User: The target is an ATP-binding protein from Actinomycetota, possibly just one domain of it: MAEAALQSAEPGVAPNGPVQLCVPPEPSMSRVARLAASGLASLAGCTVDEIEDIKIAVSEVLIALIEHGEGGRIDLEFDLARPGTVAGPHGAAFVVRGRSPVTSFALDHPDLLLCRTVLEGVCTSAEIGTVEGHAQIVAVVAMAEPN

The starting binder is a nanobody, numbered sequentially rather than by an antibody scheme: QVQLQESGGGLVQAGGSLRLSCAASERTEDLQLIGWFRQGPGKEREFAAAISAAGDRTYYADSVKGRFTISRDNDKNTVYLQMNSLKPDDTAVYYCAALTYDDSGTLTNPLFKRYWGQGTQVTVSS

Predicted structure:
Amino acid sequence: MAEAALQSAEPGVAPNGPVQLCVPPEPSMSRVARLAASGLASLAGCTVDEIEDIKIAVSEVLIALIEHGEGGRIDLEFDLARPGTVAGPHGAAFVVRGRSPVTSFALDHPDLLLCRTVLEGVCTSAEIGTVEGHAQIVAVVAMAEPN
Amino acid sequence: QVQLQESGGGLVQAGGSLRLSCAASERTEDLQLIGWFRQGPGKEREFAAAISAAGDRTYYADSVKGRFTISRDNDKNTVYLQMNSLKPDDTAVYYCAALTYDDSGTLTNPLFKRYWGQGTQVTVSS
């Protein structure tokens, strides 16, 4: 792998597994999360417009968990789902998943409803819920395919 | 602080057209995303349309594709939503919204922020 990359002028290859980032529940971490996600998206060959969508999605996910979670650390996961893989049976997509420990997560809160609608506007799909004692938000940004 | 002011709502018959305006207190090119959300009677607020800061990308909900067109006038710091072939199901309060962040690191408050207007009513009669 490394030797092939050194023999080629091609850009780096995105990892096949999810990239994980754990941050304190501080709004300033949205910039850290955007930088990490944009770097991975660039390696995956996302367009500039797709990277902007991903940066919005990452920010929405993180801020919602900070404002409506319970002050725990936030686990972010960036996963590149490719066609025909276990992670991406639906075609190429960039997946953002955020999790934070909670005893409850008020899914009917107006701010969380707005978070969902923003994510649905700029992403292919979004889910917000509670999974095994964690608040979880998942946003999927489809990557453009050549015609 | 971004302030958003909607105008152009009103009553229109089905099949008609209406143009909404959203004037922003900041240059629209400096907003990462600006656009429109709507909330019909008894429904959740839903995305309708948006335009990116670069102006090259527009976003449309499936329910409005082909009927609504979003555009921007840089000289007026205004975003427009042209709504054609209106249906009674398009009846809603339409909210202008903007999303901003600063990745430059030169500002003291580099937060992700959402801004909303007060809304303008669109009513489509059958």
């Amino acid at each position: 792998m490394a030797e092939a990359a050194l023999q080629s002028a091609e850009p780096g290859v995105a990892p096949n597994g999810p990239v994980q980032l754990c941050v304190p529940p501080e709004p300033s971490m949205s910039r850290v999360a955007r930088l990490a996600a944009s770097g991975l998206a660039s390696l995956a060959g996302c367009t500039v417009d797709e990277i902007e969508d991903i940066k919005i999605a990452v920010s929405e996910v993180l801020i919602a968990l900070i404002e409506h979670g319970e002050g725990g650390r936030i686990d972010l996961e960036f996963d590149l789902a490719r066609p025909g893989t276990v992670a991406g049976p639906h075609g190429a997509a960039f997946v953002v998943r955020g999790r934070s420990p909670v005893t409850s997560f008020a899914l009917d809160h107006p701010d969380l409803l707005l978070c969902r609608t923003v994510l649905e506007g700029v992403c292919t799909s979004a889910e917000i819920g509670t999974v095994e004692g964690h608040a979880q938000i998942v946003a999927v940004v489809a990557m453009a395919e050549p015609n | 602080q971004v302030q958003l002011q909607e105008s152009g709502g009103g009553l229109v018959q089905a099949g008609g057209s209406l143009r909404l305006s959203c004037a922003a207190s900041e240059r629209t090119e400096d907003l990462q995303l600006i656009g429109w959300f709507r909330q019909g009677p008894g429904k959740e607020r839903e995305f309708a349309a948006a335009i990116s800061a670069a102006g090259d990308r527009t976003y449309y909900a499936d329910s409005v594709k082909g009927r609504f067109t979003i555009s921007r006038d840089n000289d007026k710091n205004t975003v427009y939503l042209q709504m054609n072939s209106l249906k009674p199901d398009d009846t809603a309060v339409y909210y202008c919204a903007a999303l901003t962040y600063d990745d430059s690191g030169t500002l003291t408050n580099p937060l992700f922020k959402r801004y909303w207007g007060q809304g303008t009513q669109v009513t489509v009669s059958s």

What is the site like?

Expert: It is a helical surface where the target offers acidic Asp49, Glu52, Asp53 and Glu60, basic Arg31, Arg34 and Lys55, and nonpolar Ile56, Leu114, Val118 and Val122. All structures and binding outcomes here are computed predictions, not laboratory measurements. Each round makes changes to the parent, the best binder so far.

User: Round one makes Y59F, D102V and R114D. In CDR2, Tyr59 hydrogen-bonds to target Asp53 and meets Val122. In CDR3, Asp102 grazes target Arg31 and Arg34, and Arg114 pairs with Glu60. What happens?

Expert: Predicted binding is greatly reduced. The variant has no reliable placement, so its contacts are unknown. Losing a hydroxyl and putting negative charge near target Glu60 are both plausible causes.

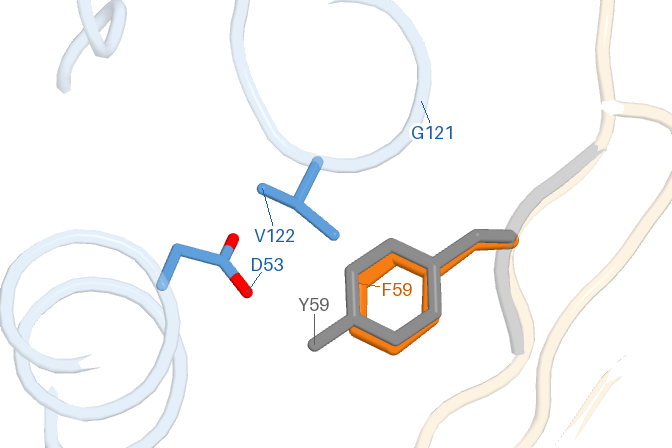
Y59F, with the variant overlaid on the parent's pose, near target Asp53, Gly121 and Val122 (old side chain gray, new orange, target blue). In every panel, a dashed line is a polar contact in that particular model; some don't hold up in repeat predictions, and the text doesn't count them.

User: Next come S52R, R57K and L99I. In CDR2, Ser52 has no lasting contact, while Arg57 meets target Asp49 and Asp53. CDR3's Leu99 skims target Ile56, Glu60 and Val118.

Expert: The modelled interface improves, and this becomes the parent. Arg52 forms salt bridges with target Asp49 and Asp53 and lies against Glu52 and Ile56. Lys57 keeps the Asp53 bridge, and Ile99 stays marginal. Added positive charge at the acidic patch probably helps, though no change is isolated.

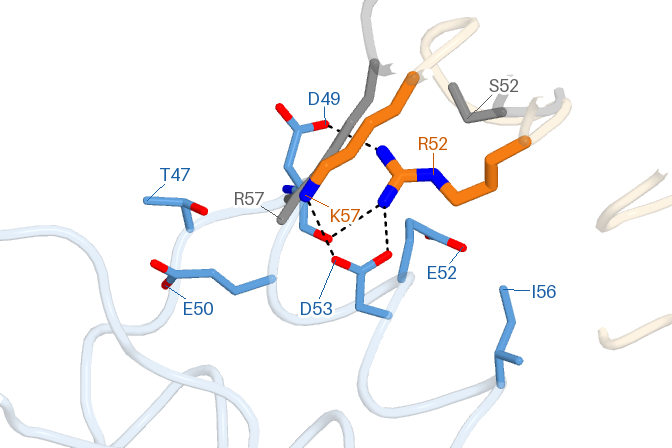
S52R and R57K near target Asp49, Glu52, Asp53 and Ile56.

User: What about K57R, Y101N, D102N and F112M? Lys57 pairs with target Asp53. In CDR3, Tyr101 rests on target Arg34 and Lys55, Asp102 is peripheral, and Phe112 covers Ser59, Glu60 and Ile63.

Expert: That is a large predicted loss. Arg57 keeps the bridge, but Asn101 only brushes target Arg34, Asn102 touches nothing, and Met112 leaves Glu60. Removing the aromatic rings likely costs packing surface.

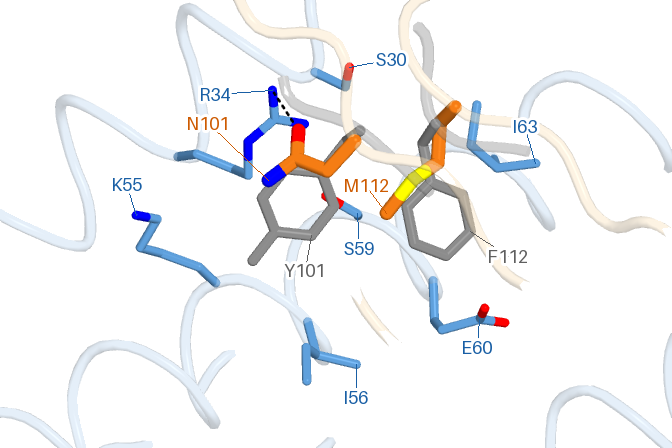
F112M and Y101N near target Arg34, Lys55, Ser59, Glu60 and Ile63.

User: And L33F, A54L and Y59L? CDR1's Leu33 touches target Ile56 and Val122, CDR2's Ala54 touches Glu52, and Tyr59 bonds to Asp53.

Expert: Predicted binding is reduced. Phe33 keeps the same partners and Leu54 adds target Val48, but Leu59 only grazes Gly121 and Val122. Leucine cannot supply the hydrogen bond to Asp53, which may explain the decline.

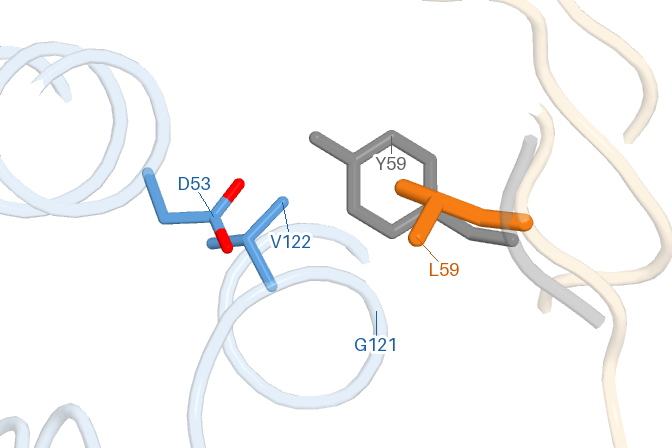
Y59L near target Asp53, Gly121 and Val122.

User: Now D56G in CDR2, with S104D, P110D and L111G in CDR3. Only Leu111 has steady partners, target Pro27 and Ser28.

Expert: Predicted binding is essentially unchanged, so the parent stays. Gly56 is free and Asp104 brushes target Arg31. The backbone of Asp110 bonds to target Ser28, and that of Gly111 to Ser30 and Arg34, perhaps offsetting the lost leucine.

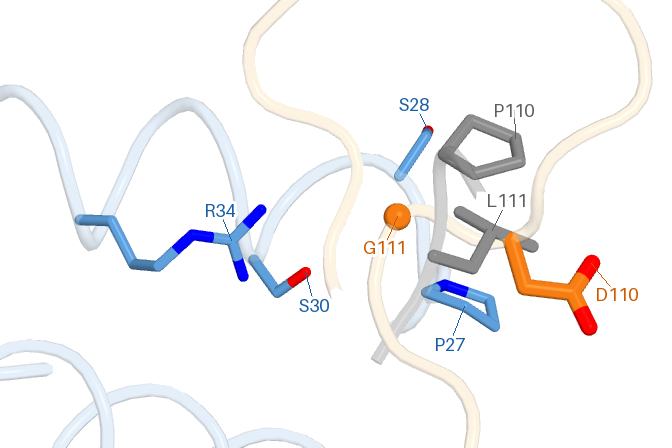
L111G and P110D near target Pro27, Ser28, Ser30 and Arg34.

User: How do R52K, Y59L, Y101D and F112L fare? Arg52 bridges target Asp49 and Asp53, Tyr59 bonds to Asp53, Tyr101 lies on Arg34 and Lys55, and Phe112 covers Ser59, Glu60 and Ile63.

Expert: The modelled interface deteriorates sharply, and the binder shifts. Lys52 bridges only target Asp53, Leu59 moves to Val118 and Gly121, and Leu112 scarcely reaches Ile63. Asp101 gains salt bridges to target Arg34 and Lys55, apparently too little to offset the lost rings and arginine.

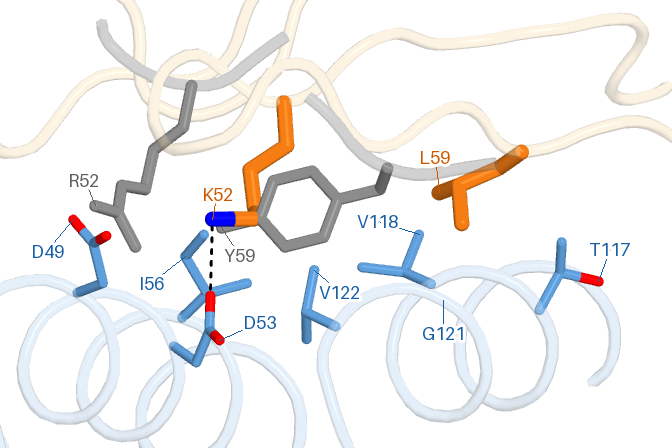
R52K and Y59L near target Asp49, Asp53, Val118 and Gly121.

User: Take R52T, I99Y and G105P. Arg52 engages the target's acidic patch, Ile99 skims its Ile56, Glu60 and Val118, and CDR3's Gly105 grazes its Arg31.

Expert: The set is predicted to be damaging. Tyr99 gains a hydrogen bond to target Glu60 and Pro105 stays marginal, but Thr52 loses contact. Short, neutral threonine presumably cannot replace the salt bridges.

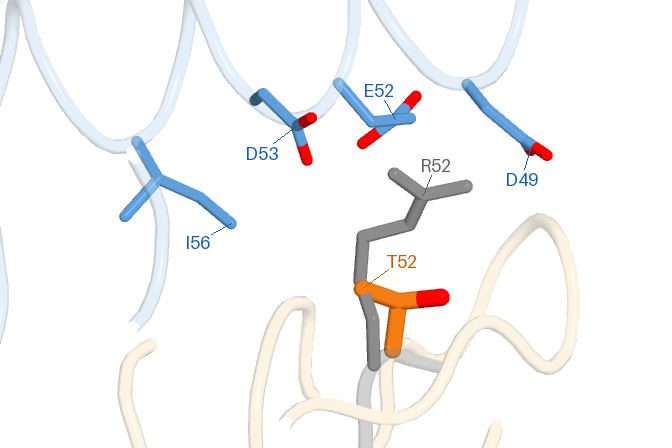
R52T near target Asp49, Glu52, Asp53 and Ile56.

User: What of R52S, T100G and T108P? Arg52 bridges target Asp49 and Asp53, while both CDR3 threonines lack stable contacts.

Expert: Predicted binding is much reduced. None of the new residues holds the target. The missing arginine is the visible loss, although glycine and proline could also disturb the loop.

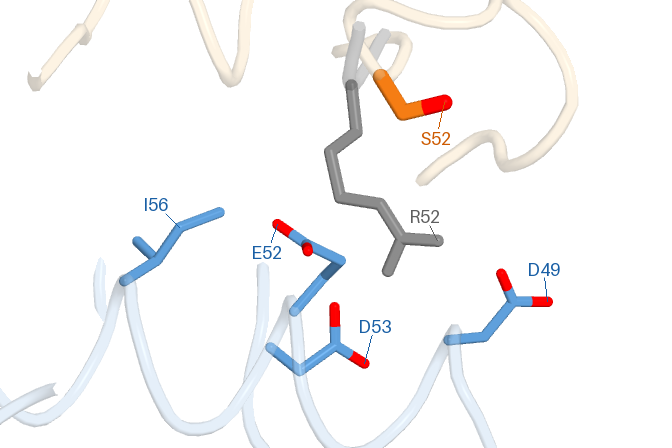
R52S near target Asp49, Glu52, Asp53 and Ile56.

User: Then T28I, Q32D and L111D. CDR1's Thr28 and Gln32 have no steady partners, and Leu111 meets target Pro27 and Ser28.

Expert: These are predicted to be tolerated, with no clear gain, and the parent remains. Ile28 and Asp32 stay free, while Asp111 bonds to the backbone of target Arg31. As with glycine earlier, leucine seems dispensable here.

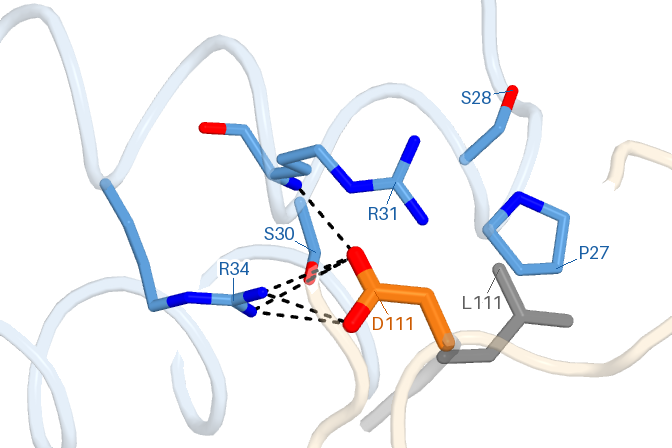
L111D near target Pro27, Ser28 and Arg31.

User: Consider R52T, Y101F and P110D. Arg52 pairs with the target's aspartates, Tyr101 lies on its Arg34 and Lys55, and Pro110 is free.

Expert: The result is a predicted loss. Phe101 keeps those partners and adds target Ile56, while Thr52 and Asp110 touch nothing. With the ring preserved, losing Arg52 is the likeliest cause.

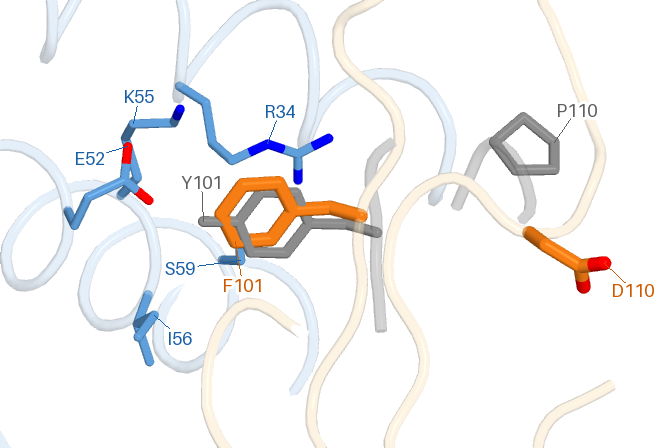
Y101F and P110D near target Arg34, Lys55 and Ile56.

User: How about T28I, G55S, D102S and G105P? Thr28 and CDR2's Gly55 lack contacts. Asp102 grazes target Arg31 and Arg34, and Gly105 grazes Arg31.

Expert: Predicted binding is improved, giving a new parent. Ser55 hydrogen-bonds to target Asp49, Ile28 stays free, and Ser102 and Pro105 remain marginal. Binder Ile99 now reaches target Ile56, while Arg52 leaves it. The new bond may help, but the changes share the credit.

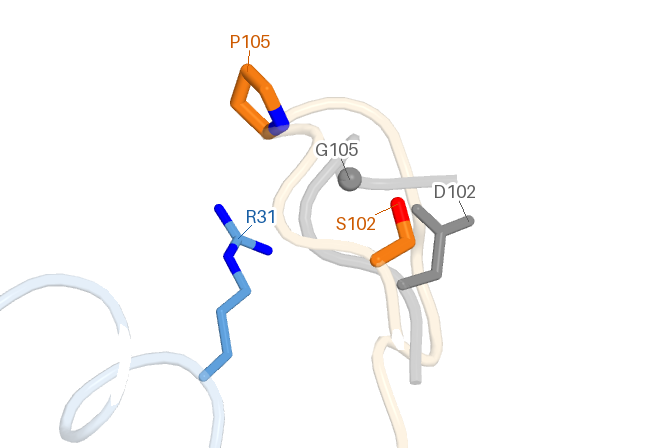
D102S and G105P near target Arg31.

User: Next are S104W, P105Y and F112L. Ser104 and Pro105 skim target Arg31, and Phe112 now covers Ile56, Ser59 and Glu60.

Expert: The modelled interface deteriorates. Neither Trp104 nor Tyr105 finds a partner, Leu112 loses target Ile56, and binder Asp103 loses its bridge to target Arg34. The smaller side chain at 112 may fill its space less well.

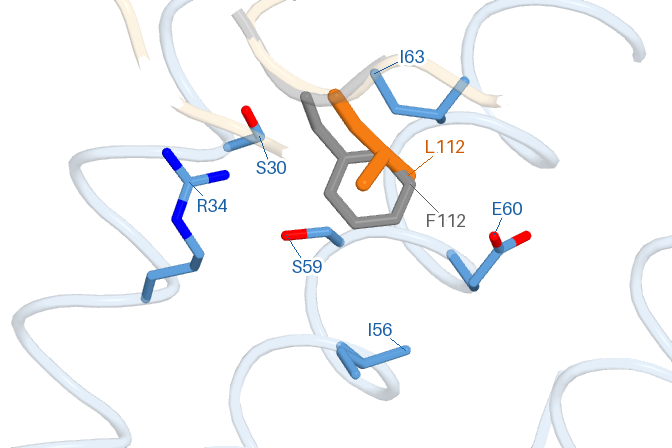
F112L near target Ile56, Ser59 and Glu60.

User: And S55R, I99L and P105I? Ser55 bonds to target Asp49, Ile99 touches Ile56, and Pro105 brushes Arg31.

Expert: This combination is predicted to be advantageous and is carried forward. Arg55 bridges target Asp49 and lies against Val48, Leu99 keeps Ile56, and Ile105 is free. Binder Arg52 trades its Asp49 bridge for one with target Glu52, while Lys57 gives up its Asp53 bridge. Two arginines probably cover the acidic patch better.

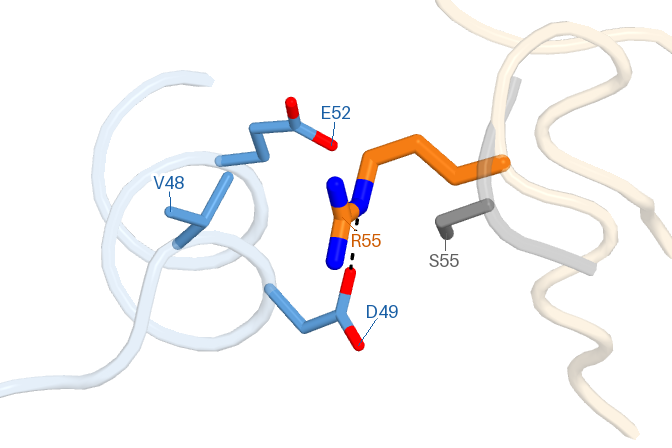
S55R near target Val48, Asp49 and Glu52.

User: What follows from R52V, L107W and P110Y? Arg52 bridges target Glu52 and Asp53. In CDR3, Leu107's backbone bonds to target Arg31, which Pro110 grazes.

Expert: A large predicted loss. Val52 and Trp107 make no lasting contact, and Tyr110 only brushes target Arg34. Binder Lys57 regains target Asp53, but seemingly cannot stand in for Arg52.

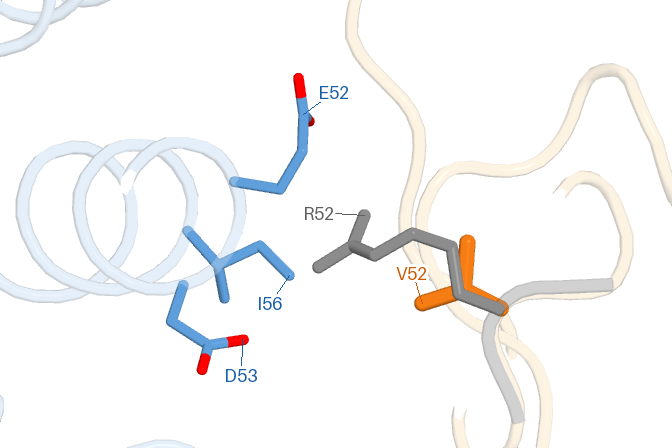
R52V near target Glu52, Asp53 and Ile56.

User: Now L99G, D103G and R114F, all in CDR3. Leu99 touches target Ile56, Asp103 bridges Arg34 and Lys55, and Arg114 bridges Glu60.

Expert: Predicted binding is severely reduced. Both glycines lose contact, and Phe114 settles on target Val118. That nonpolar contact probably cannot repay the lost salt bridges, and the glycines may loosen the loop.

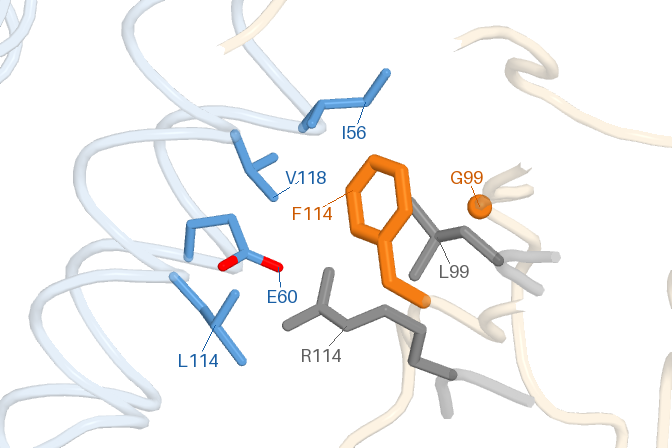
R114F and L99G near target Ile56, Glu60, Leu114 and Val118.

User: What about L33V, S102G and P110S? Leu33 touches target Ile56, Ser102's backbone now bonds to Arg31 and Arg34, and Pro110 skims Arg31.

Expert: They are predicted to be highly damaging. Val33 keeps target Ile56, Gly102 loses the backbone bonds, and Ser110 meets Arg31 and bonds to Arg34 through its backbone. These exchanges hardly explain so large a drop, though a more flexible CDR3 might.

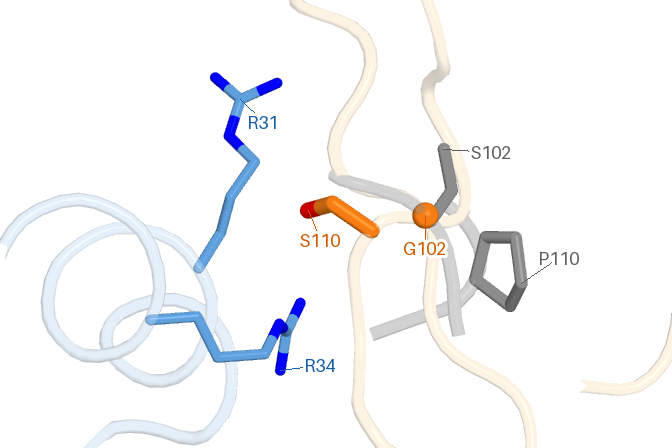
P110S and S102G near target Arg31 and Arg34.

User: Which design is best overall?

Expert: The parent from round thirteen: QVQLQESGGGLVQAGGSLRLSCAASERIEDLQLIGWFRQGPGKEREFAAAIRAARDKTYYADSVKGRFTISRDNDKNTVYLQMNSLKPDDTAVYYCAALTYSDSITLTNPLFKRYWGQGTQVTVSS

It differs from the start by T28I, S52R, G55R, R57K, D102S and G105I. Its predicted binding is greatly improved, and its modelled interface is confident.

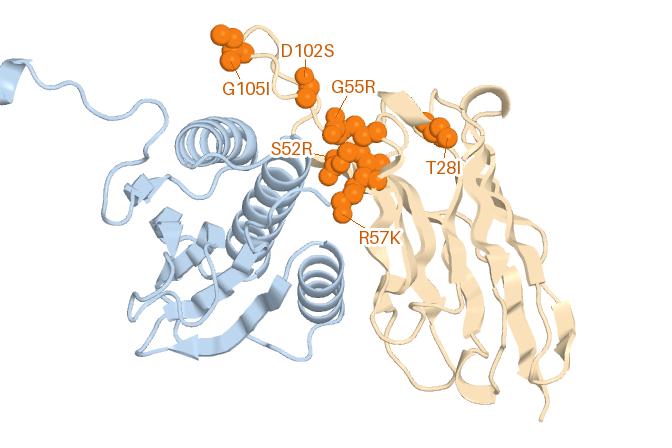
The final complex, with the target pale blue, the binder pale orange and side chains that differ from the start as orange spheres.

User: What does this target want from a binder?

Expert: The predictions favor long, positive CDR2 side chains, Arg52 and Arg55, against target Asp49, Glu52 and Asp53, with Tyr59 hydrogen-bonding to Asp53. In CDR3 they favor matched charges, Asp103 facing target Arg34 and Lys55 and Arg114 facing Glu60, along with aromatic rings at 101 and 112. Binder Leu33 and Leu99 cover target Ile56. Framework Phe37, Phe47 and Trp116, never varied, lie along the target helix from Leu114 to Gly121. Binder positions 28 and 111 appear permissive.

The predictions disfavor replacing Arg52, Tyr59, Phe112 or Arg114, removing the ring at 101, and putting glycine at 99, 100, 102 or 103. Since every round combines changes, these preferences are inferences, best supported at position 52, where every round that removes the arginine brings a predicted loss.